Client: A loop histidine in my target, a DUF6894 domain-containing protein from Bosea, meets a serine, a tyrosine and a phenylalanine on the second helix of my minibinder.

The target is: MPRFFITSDDGNGAVSHDGPVEFPDRNTATRDAQSSLADVAREKLPGVRRFKSSVKVDDEAGDEVYRASLEFKGQTGAEIRMAADESSDEADRAADDVAASLRSKPS

The starting binder is: SFKKEQEIKFRAFAKKFREFLKEKGIDKAEISQISYRLFRKYQIKAAKLDRLFDFEDYIELLKEVAKEFGLNLSDEEYKEVYRKFEEELKQ

The predicted pose of the binder on its target:
Amino acid sequence: MPRFFITSDDGNGAVSHDGPVEFPDRNTATRDAQSSLADVAREKLPGVRRFKSSVKVDDEAGDEVYRASLEFKGQTGAEIRMAADESSDEADRAADDVAASLRSKPS
Amino acid sequence: SFKKEQEIKFRAFAKKFREFLKEKGIDKAEISQISYRLFRKYQIKAAKLDRLFDFEDYIELLKEVAKEFGLNLSDEEYKEVYRKFEEELKQ
């Protein structure tokens, strides 16, 4: 049965499983790696506002056969409104800078 | 840090569990899949804990994996895996 080496990183550095994992083919190893990311998300999300997790699958020859990452990023309504206010302020500053530039021209 | 110590201990524990599964006659390919599933469950649990795993934490991991793979292990068998791991860690 083909052998695969699986490495994961959830933001604290890459960590590899001890030795190879045997699957019938690379599609099976790929689906298992995808399922692994879903499992991490299910267990982490109730308690976090953002997280990032990744998985990498290499074959016995050392070739990378699959790589995936998953990132979650949630915002509260207050955070959404604050971001919108900041974007509006940036636009206002840009307009003010242009206006100021035009005024200094007749000098 | 305690995270690195926990990783070292978990890998020793996982090794004893793989040895136990081999003694039970479980196929090499299936052992590798069970071992990887245990490793994934460890990673999730370790991310949530601000302390080293105790006895109950290790037993919980084994029970979860055994349930997923349909392994019919007794409480005595779970404790035996832990005892062998603990014995290997002694000075």

Consultant: That binder is our initial reference, the design a candidate has to beat. Nothing here comes from an assay; structures and binding effects alike are model predictions.

Client: What does Gln43→Leu do to binding?

Consultant: Improvement, as predicted. On helix 2, glutamine hydrogen-bonds to target Ser8, whereas leucine rests against it, suggesting that nonpolar contact suits this spot. Binder Tyr36 also gains a hydrogen bond to target Asp32. This candidate becomes the reference.

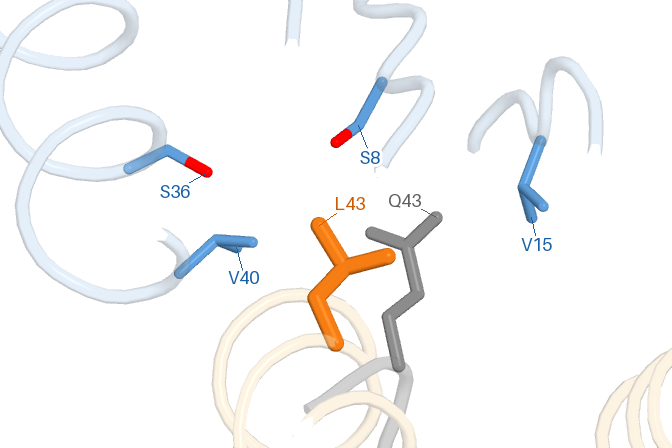
Gln43→Leu near target Ser8 and Val15, with the old side chain gray, the new one orange and target residues blue. The close-ups each come from a single predicted structure, whose polar contacts are dashed; the text goes by what most predictions agree on, which may be fewer bonds.

Client: Could Glu7→Leu, Arg11→His and Arg40→His together weaken the interaction?

Consultant: Yes, they are predicted to weaken it. On helix 1, position 7 still touches target Val15, but His11 only grazes target Asp18. On helix 2, His40 keeps contact with target Ser36 but lacks arginine's salt bridges to Asp32 and Asp39. No single mutation can be blamed, and the reference stays.

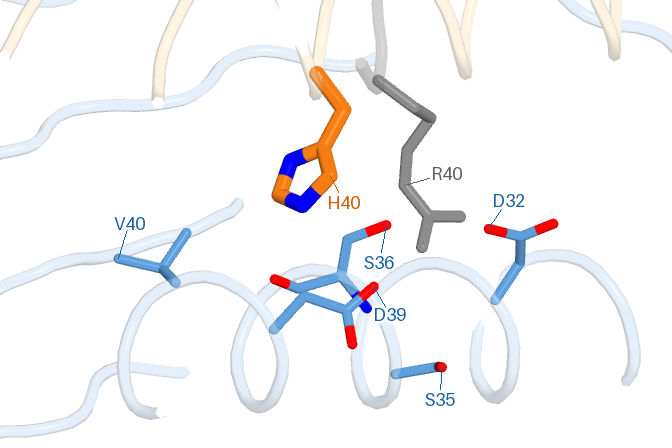
Arg40→His beside target Asp32, Ser36 and Asp39.

Client: Is Lys3→Arg likely to strengthen binding?

Consultant: Yes, that is the prediction. This helix 1 residue keeps its contact with target Asn12 and adds a salt bridge to Asp10, perhaps because arginine reaches farther. The mutation is carried forward.

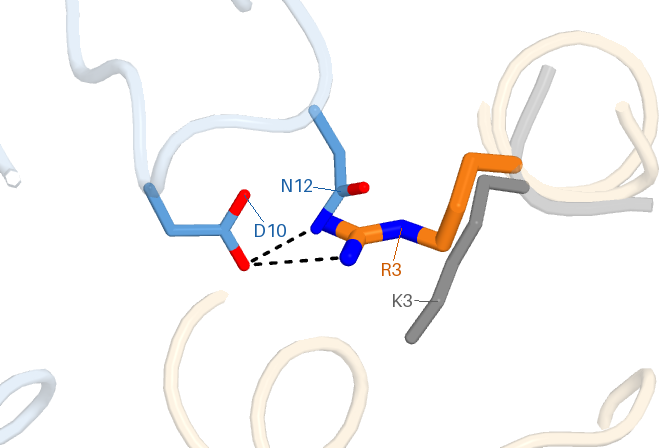
Lys3→Arg beside target Asp10 and Asn12.

Client: What is the effect of Lys9→Arg, Ala47→Ile and Glu77→Asp?

Consultant: None, or nearly none, is predicted. Binder positions 9 and 77 have no lasting contact with the target either way. On helix 2, Ala47 touches only target Lys44, while isoleucine also reaches Asp10, Val40 and Glu43. The extra contact brings no evident benefit in this combination, so the reference stands.

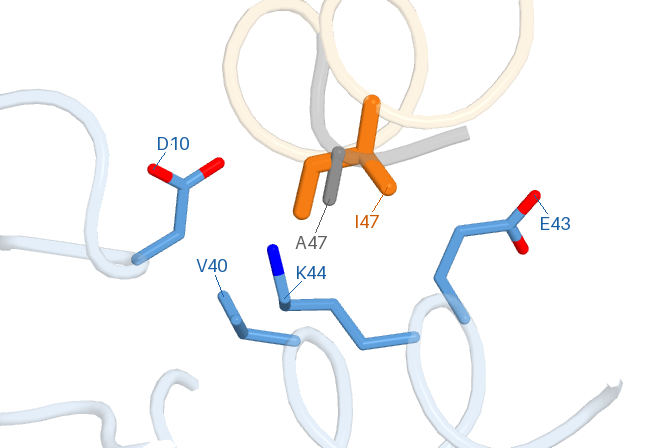
Ala47→Ile among target Asp10, Val40, Glu43 and Lys44.

Client: Could Tyr36→Phe, Phe39→Tyr and Arg40→Asn weaken the interaction?

Consultant: Yes, predicted binding falls sharply. Lacking a hydroxyl, Phe36 loses the hydrogen bond to target Asp32. Tyr39 loses contact with target Ser16, and short, neutral Asn40 trades the salt bridges for a hydrogen bond to target Ser36. Any of these helix 2 changes could contribute, and none is kept.

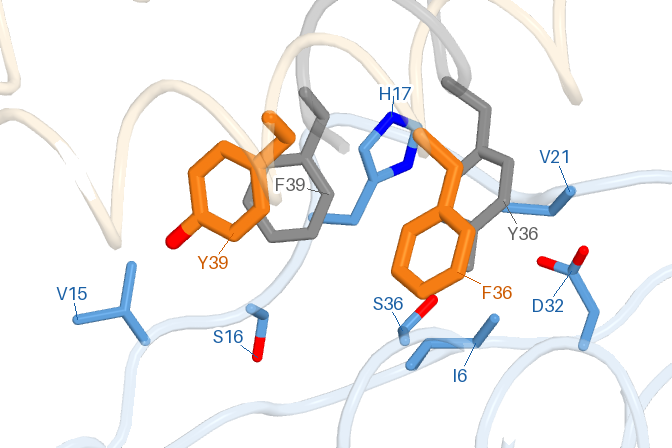
Tyr36→Phe and Phe39→Tyr near target Ser16, His17 and Asp32.

Client: Is Tyr36→His likely to strengthen binding?

Consultant: No, it is expected to be far weaker. Histidine still touches target Ile6, His17 and Val21 and hydrogen-bonds to Asp32, but the packing against Phe23 and Asp32 goes, as does the backbone hydrogen bond to His17. The smaller ring probably fills this site less well, so tyrosine stays.

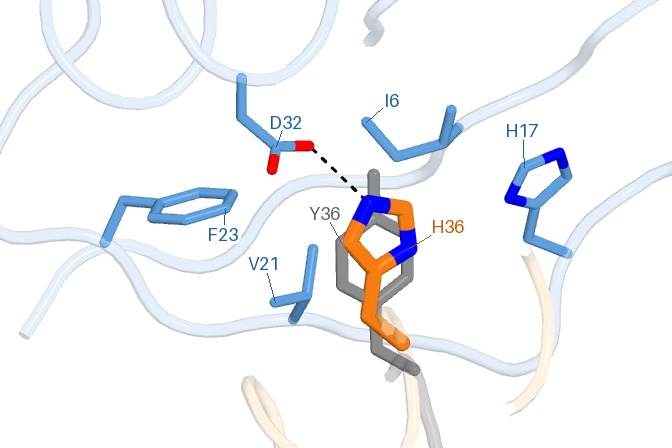
Tyr36→His among target Ile6, His17, Val21, Phe23 and Asp32.

Client: How would you sum up Arg3→Lys, Phe39→Tyr and Leu43→His in the binder?

Consultant: Decline, and a steep one in the model. Lys3 lets go of target Asp10 and Asn12. Tyr39 keeps target His17 but exchanges Val15 and Ser16 for a hydrogen bond to Asp18, while His43 touches target Val15 instead of Ser8. Undoing the arginine probably accounts for part of the loss. We keep the reference.

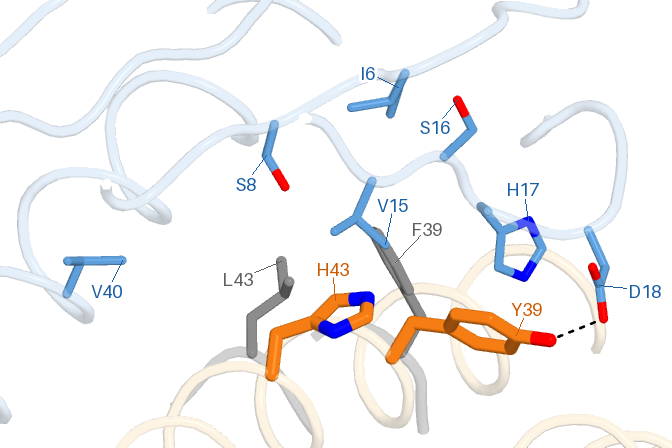
Phe39→Tyr and Leu43→His near target Ser8, Val15, His17 and Asp18.

Client: Could Phe39→Gln alone weaken the interaction?

Consultant: Yes, a large loss is predicted. Phenylalanine lies across target Val15, Ser16 and His17. Glutamine hydrogen-bonds to the latter two but leaves Val15, and binder Ser35 and Tyr36 lose their hydrogen bonds to target His17. The new polar contacts seem to displace existing ones, and the ring is retained.

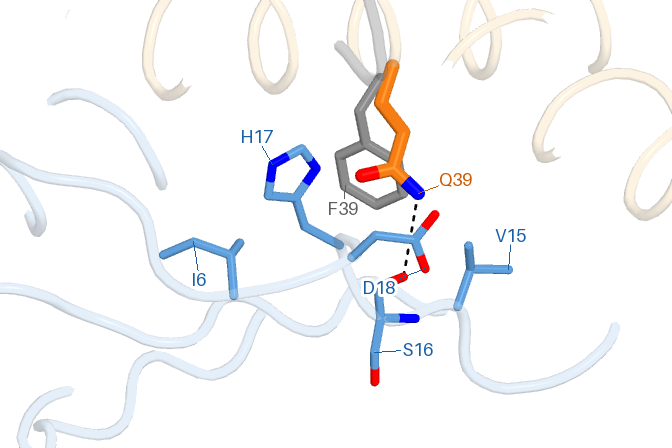
Phe39→Gln against target Val15, Ser16 and His17.

Client: Is Arg40→Tyr likely to strengthen binding?

Consultant: No, modelled binding is much weaker. Tyrosine leans on target Ser36 and Val40, giving up the salt bridges to Asp32 and Asp39 and the hydrogen bond to target Ser35. A bulky ring that engages neither aspartate may suit this acidic patch poorly. Arginine remains.

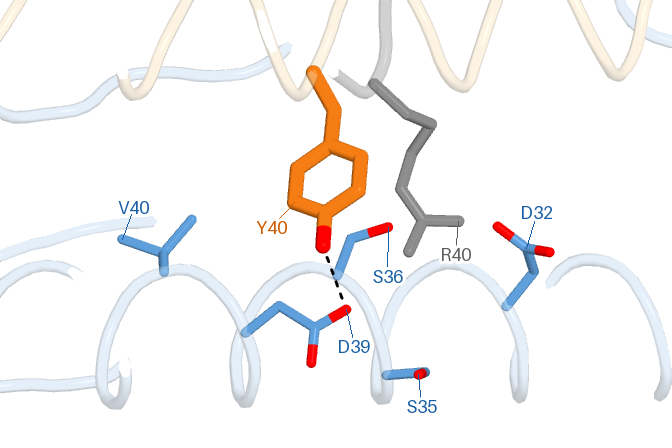
Arg40→Tyr beside target Asp32, Ser36, Asp39 and Val40.

Client: What is your verdict on Tyr42→Trp, Ala47→Ile and Lys48→Arg?

Consultant: Improvement, by prediction. Along helix 2, Trp42 settles against target Val15, which tyrosine only brushes. Ile47 again extends from target Lys44 to Asp10, Val40 and Glu43. Where lysine hardly reaches target Glu43, Arg48 forms a salt bridge and hydrogen-bonds to its backbone. Since Ile47 brings no gain in the earlier combination, Trp42 or Arg48 may matter, but neither is isolated. All three enter the reference.

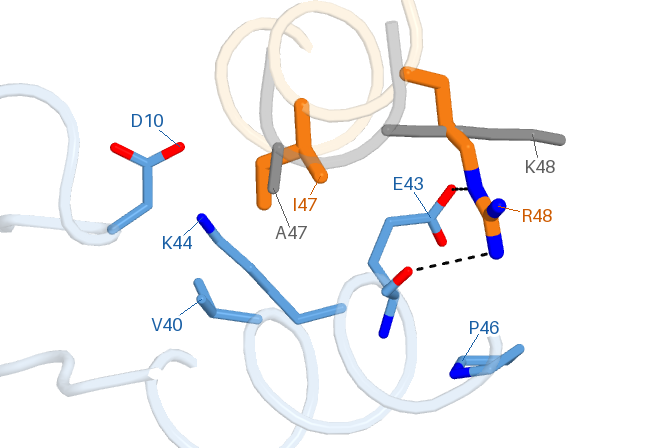
Ala47→Ile and Lys48→Arg near target Val40, Glu43 and Lys44.

Client: Could Ser32→Lys weaken the interaction?

Consultant: Yes, weaker binding is expected. This helix 2 serine hydrogen-bonds to the backbone of target Glu22. Lysine makes a salt bridge with that glutamate instead, but brings its positive charge close to target Arg3. Repulsion may outweigh the new pairing, and serine stays.

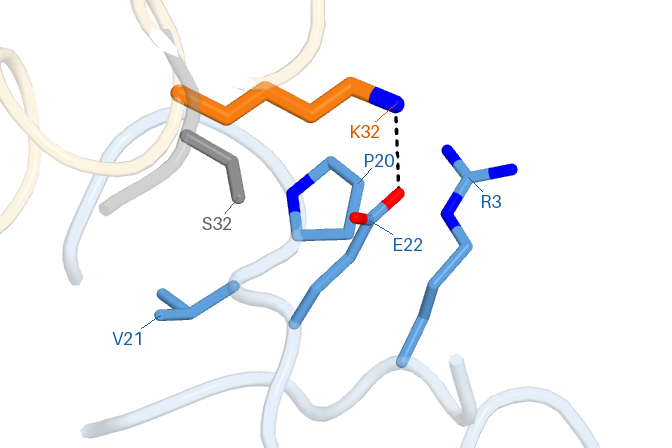
Ser32→Lys near target Arg3 and Glu22.

Client: Is Phe39→Ala likely to strengthen binding?

Consultant: No, the model has it weaker. Alanine loses target Val15 and scarcely reaches Ser16 and His17, while binder Arg11 loses its hydrogen bond to that loop. A methyl group seems too small to cover this surface, so the mutation is dropped.

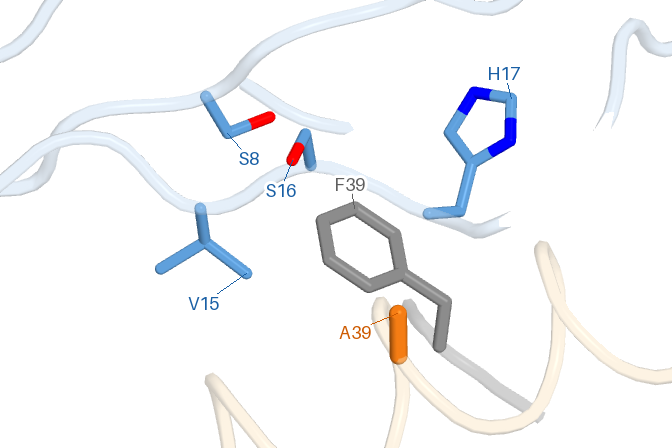
Phe39→Ala beside target Val15, Ser16 and His17.

Client: What follows from Leu43→Asp?

Consultant: Decline, predicted to be large. In the current reference, leucine rests against target Asp10. Aspartate hydrogen-bonds to target Ser8, as the original glutamine does, but probably pays for replacing nonpolar contact with a negative charge near Asp10. Leucine is kept.

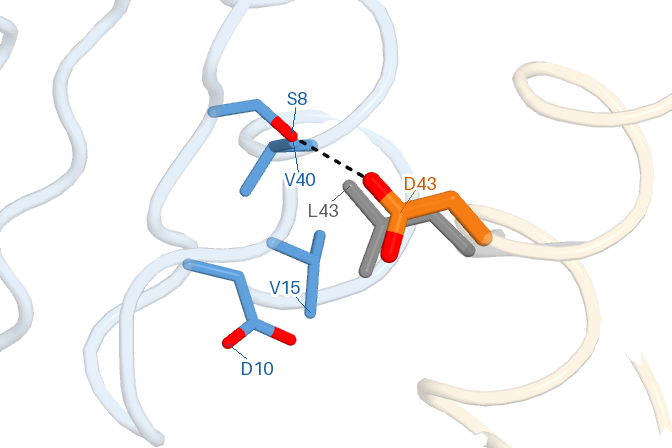
Leu43→Asp near target Ser8 and Asp10.

Client: Could Arg40→His on its own weaken the interaction?

Consultant: Unlikely; predicted binding stays similar. The salt bridges go, but histidine touches target Ser36 and hydrogen-bonds to Asp39, and binder Tyr36 gains a hydrogen bond to target Ser36. A polar link to Asp39, which tyrosine and asparagine at position 40 lack, may be enough. The earlier loss with His40 might therefore reflect its companion mutations, although that background differs. The reference keeps arginine.

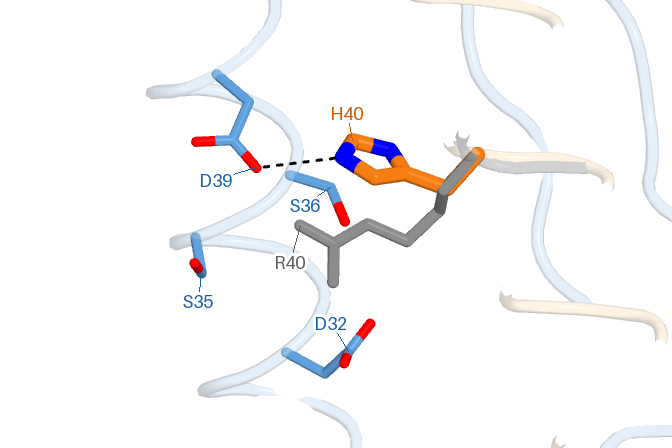
Arg40→His among target Asp32, Ser35, Ser36 and Asp39.

Client: Is Ser32→Gln likely to strengthen binding?

Consultant: No, it is predicted to be about neutral. Glutamine gives up the hydrogen bond to target Glu22 and skims the loop from His17 to Val21. That bond thus looks dispensable, which fits charge being the trouble with lysine. The reference is unchanged.

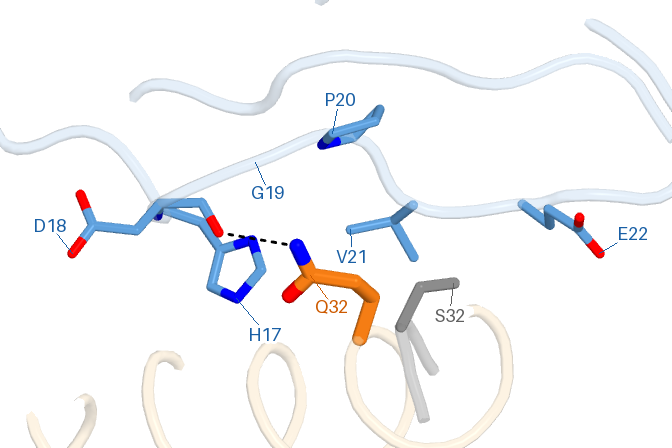
Ser32→Gln along the target loop from His17 to Glu22.

Client: What verdict describes the effect of Ile47→Phe?

Consultant: Decline, and the computed drop is large. Phenylalanine keeps target Asp10 and Lys44 but loses Val40 and Glu43. A rigid ring probably fits against this target helix less well than a branched side chain, so isoleucine stays.

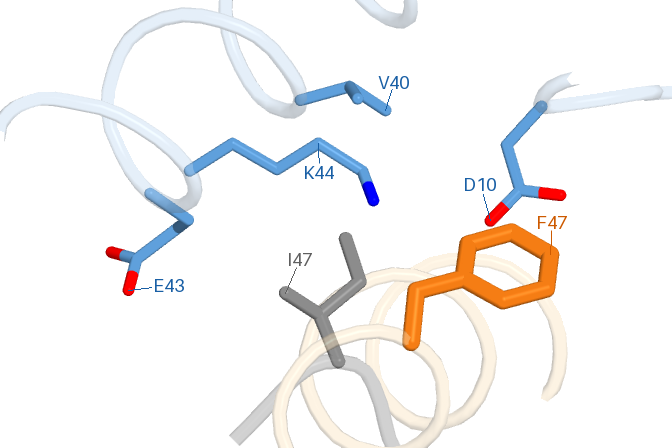
Ile47→Phe among target Asp10, Val40, Glu43 and Lys44.

Client: Which design is best overall?

Consultant: The one carrying Lys3→Arg, Tyr42→Trp, Gln43→Leu, Ala47→Ile and Lys48→Arg. It is predicted to bind far better than the start, with a confidently modelled interface.

Its sequence is: SFRKEQEIKFRAFAKKFREFLKEKGIDKAEISQISYRLFRKWLIKAIRLDRLFDFEDYIELLKEVAKEFGLNLSDEEYKEVYRKFEEELKQ

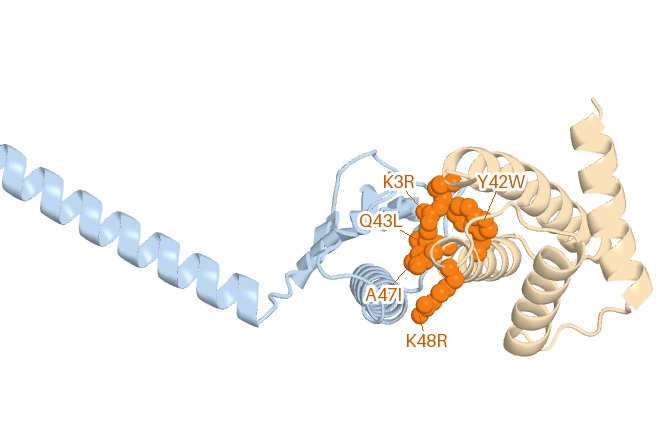
The whole final complex, with the target pale blue, the binder pale orange and side chains that differ from the start as orange spheres.

Client: What does this target want from a binder?

Consultant: The predictions favor an interface carried by helix 2, with Tyr36 and Phe39 around target His17 and nonpolar Leu43 nearby. Binder position 40 does best with a side chain that engages target Asp39, either arginine or histidine. Binder Arg3 is favored opposite target Asp10, as are Trp42, Ile47 and Arg48, as a group, against target Val15, Val40 and Glu43.

On the binder, the predictions argue against histidine at 36, small or polar replacements at 39, tyrosine at 40 and phenylalanine at 47. They also disfavor charges placed near like charges on the target, as with lysine at 32 or aspartate at 43, even when a new salt bridge or hydrogen bond comes with them.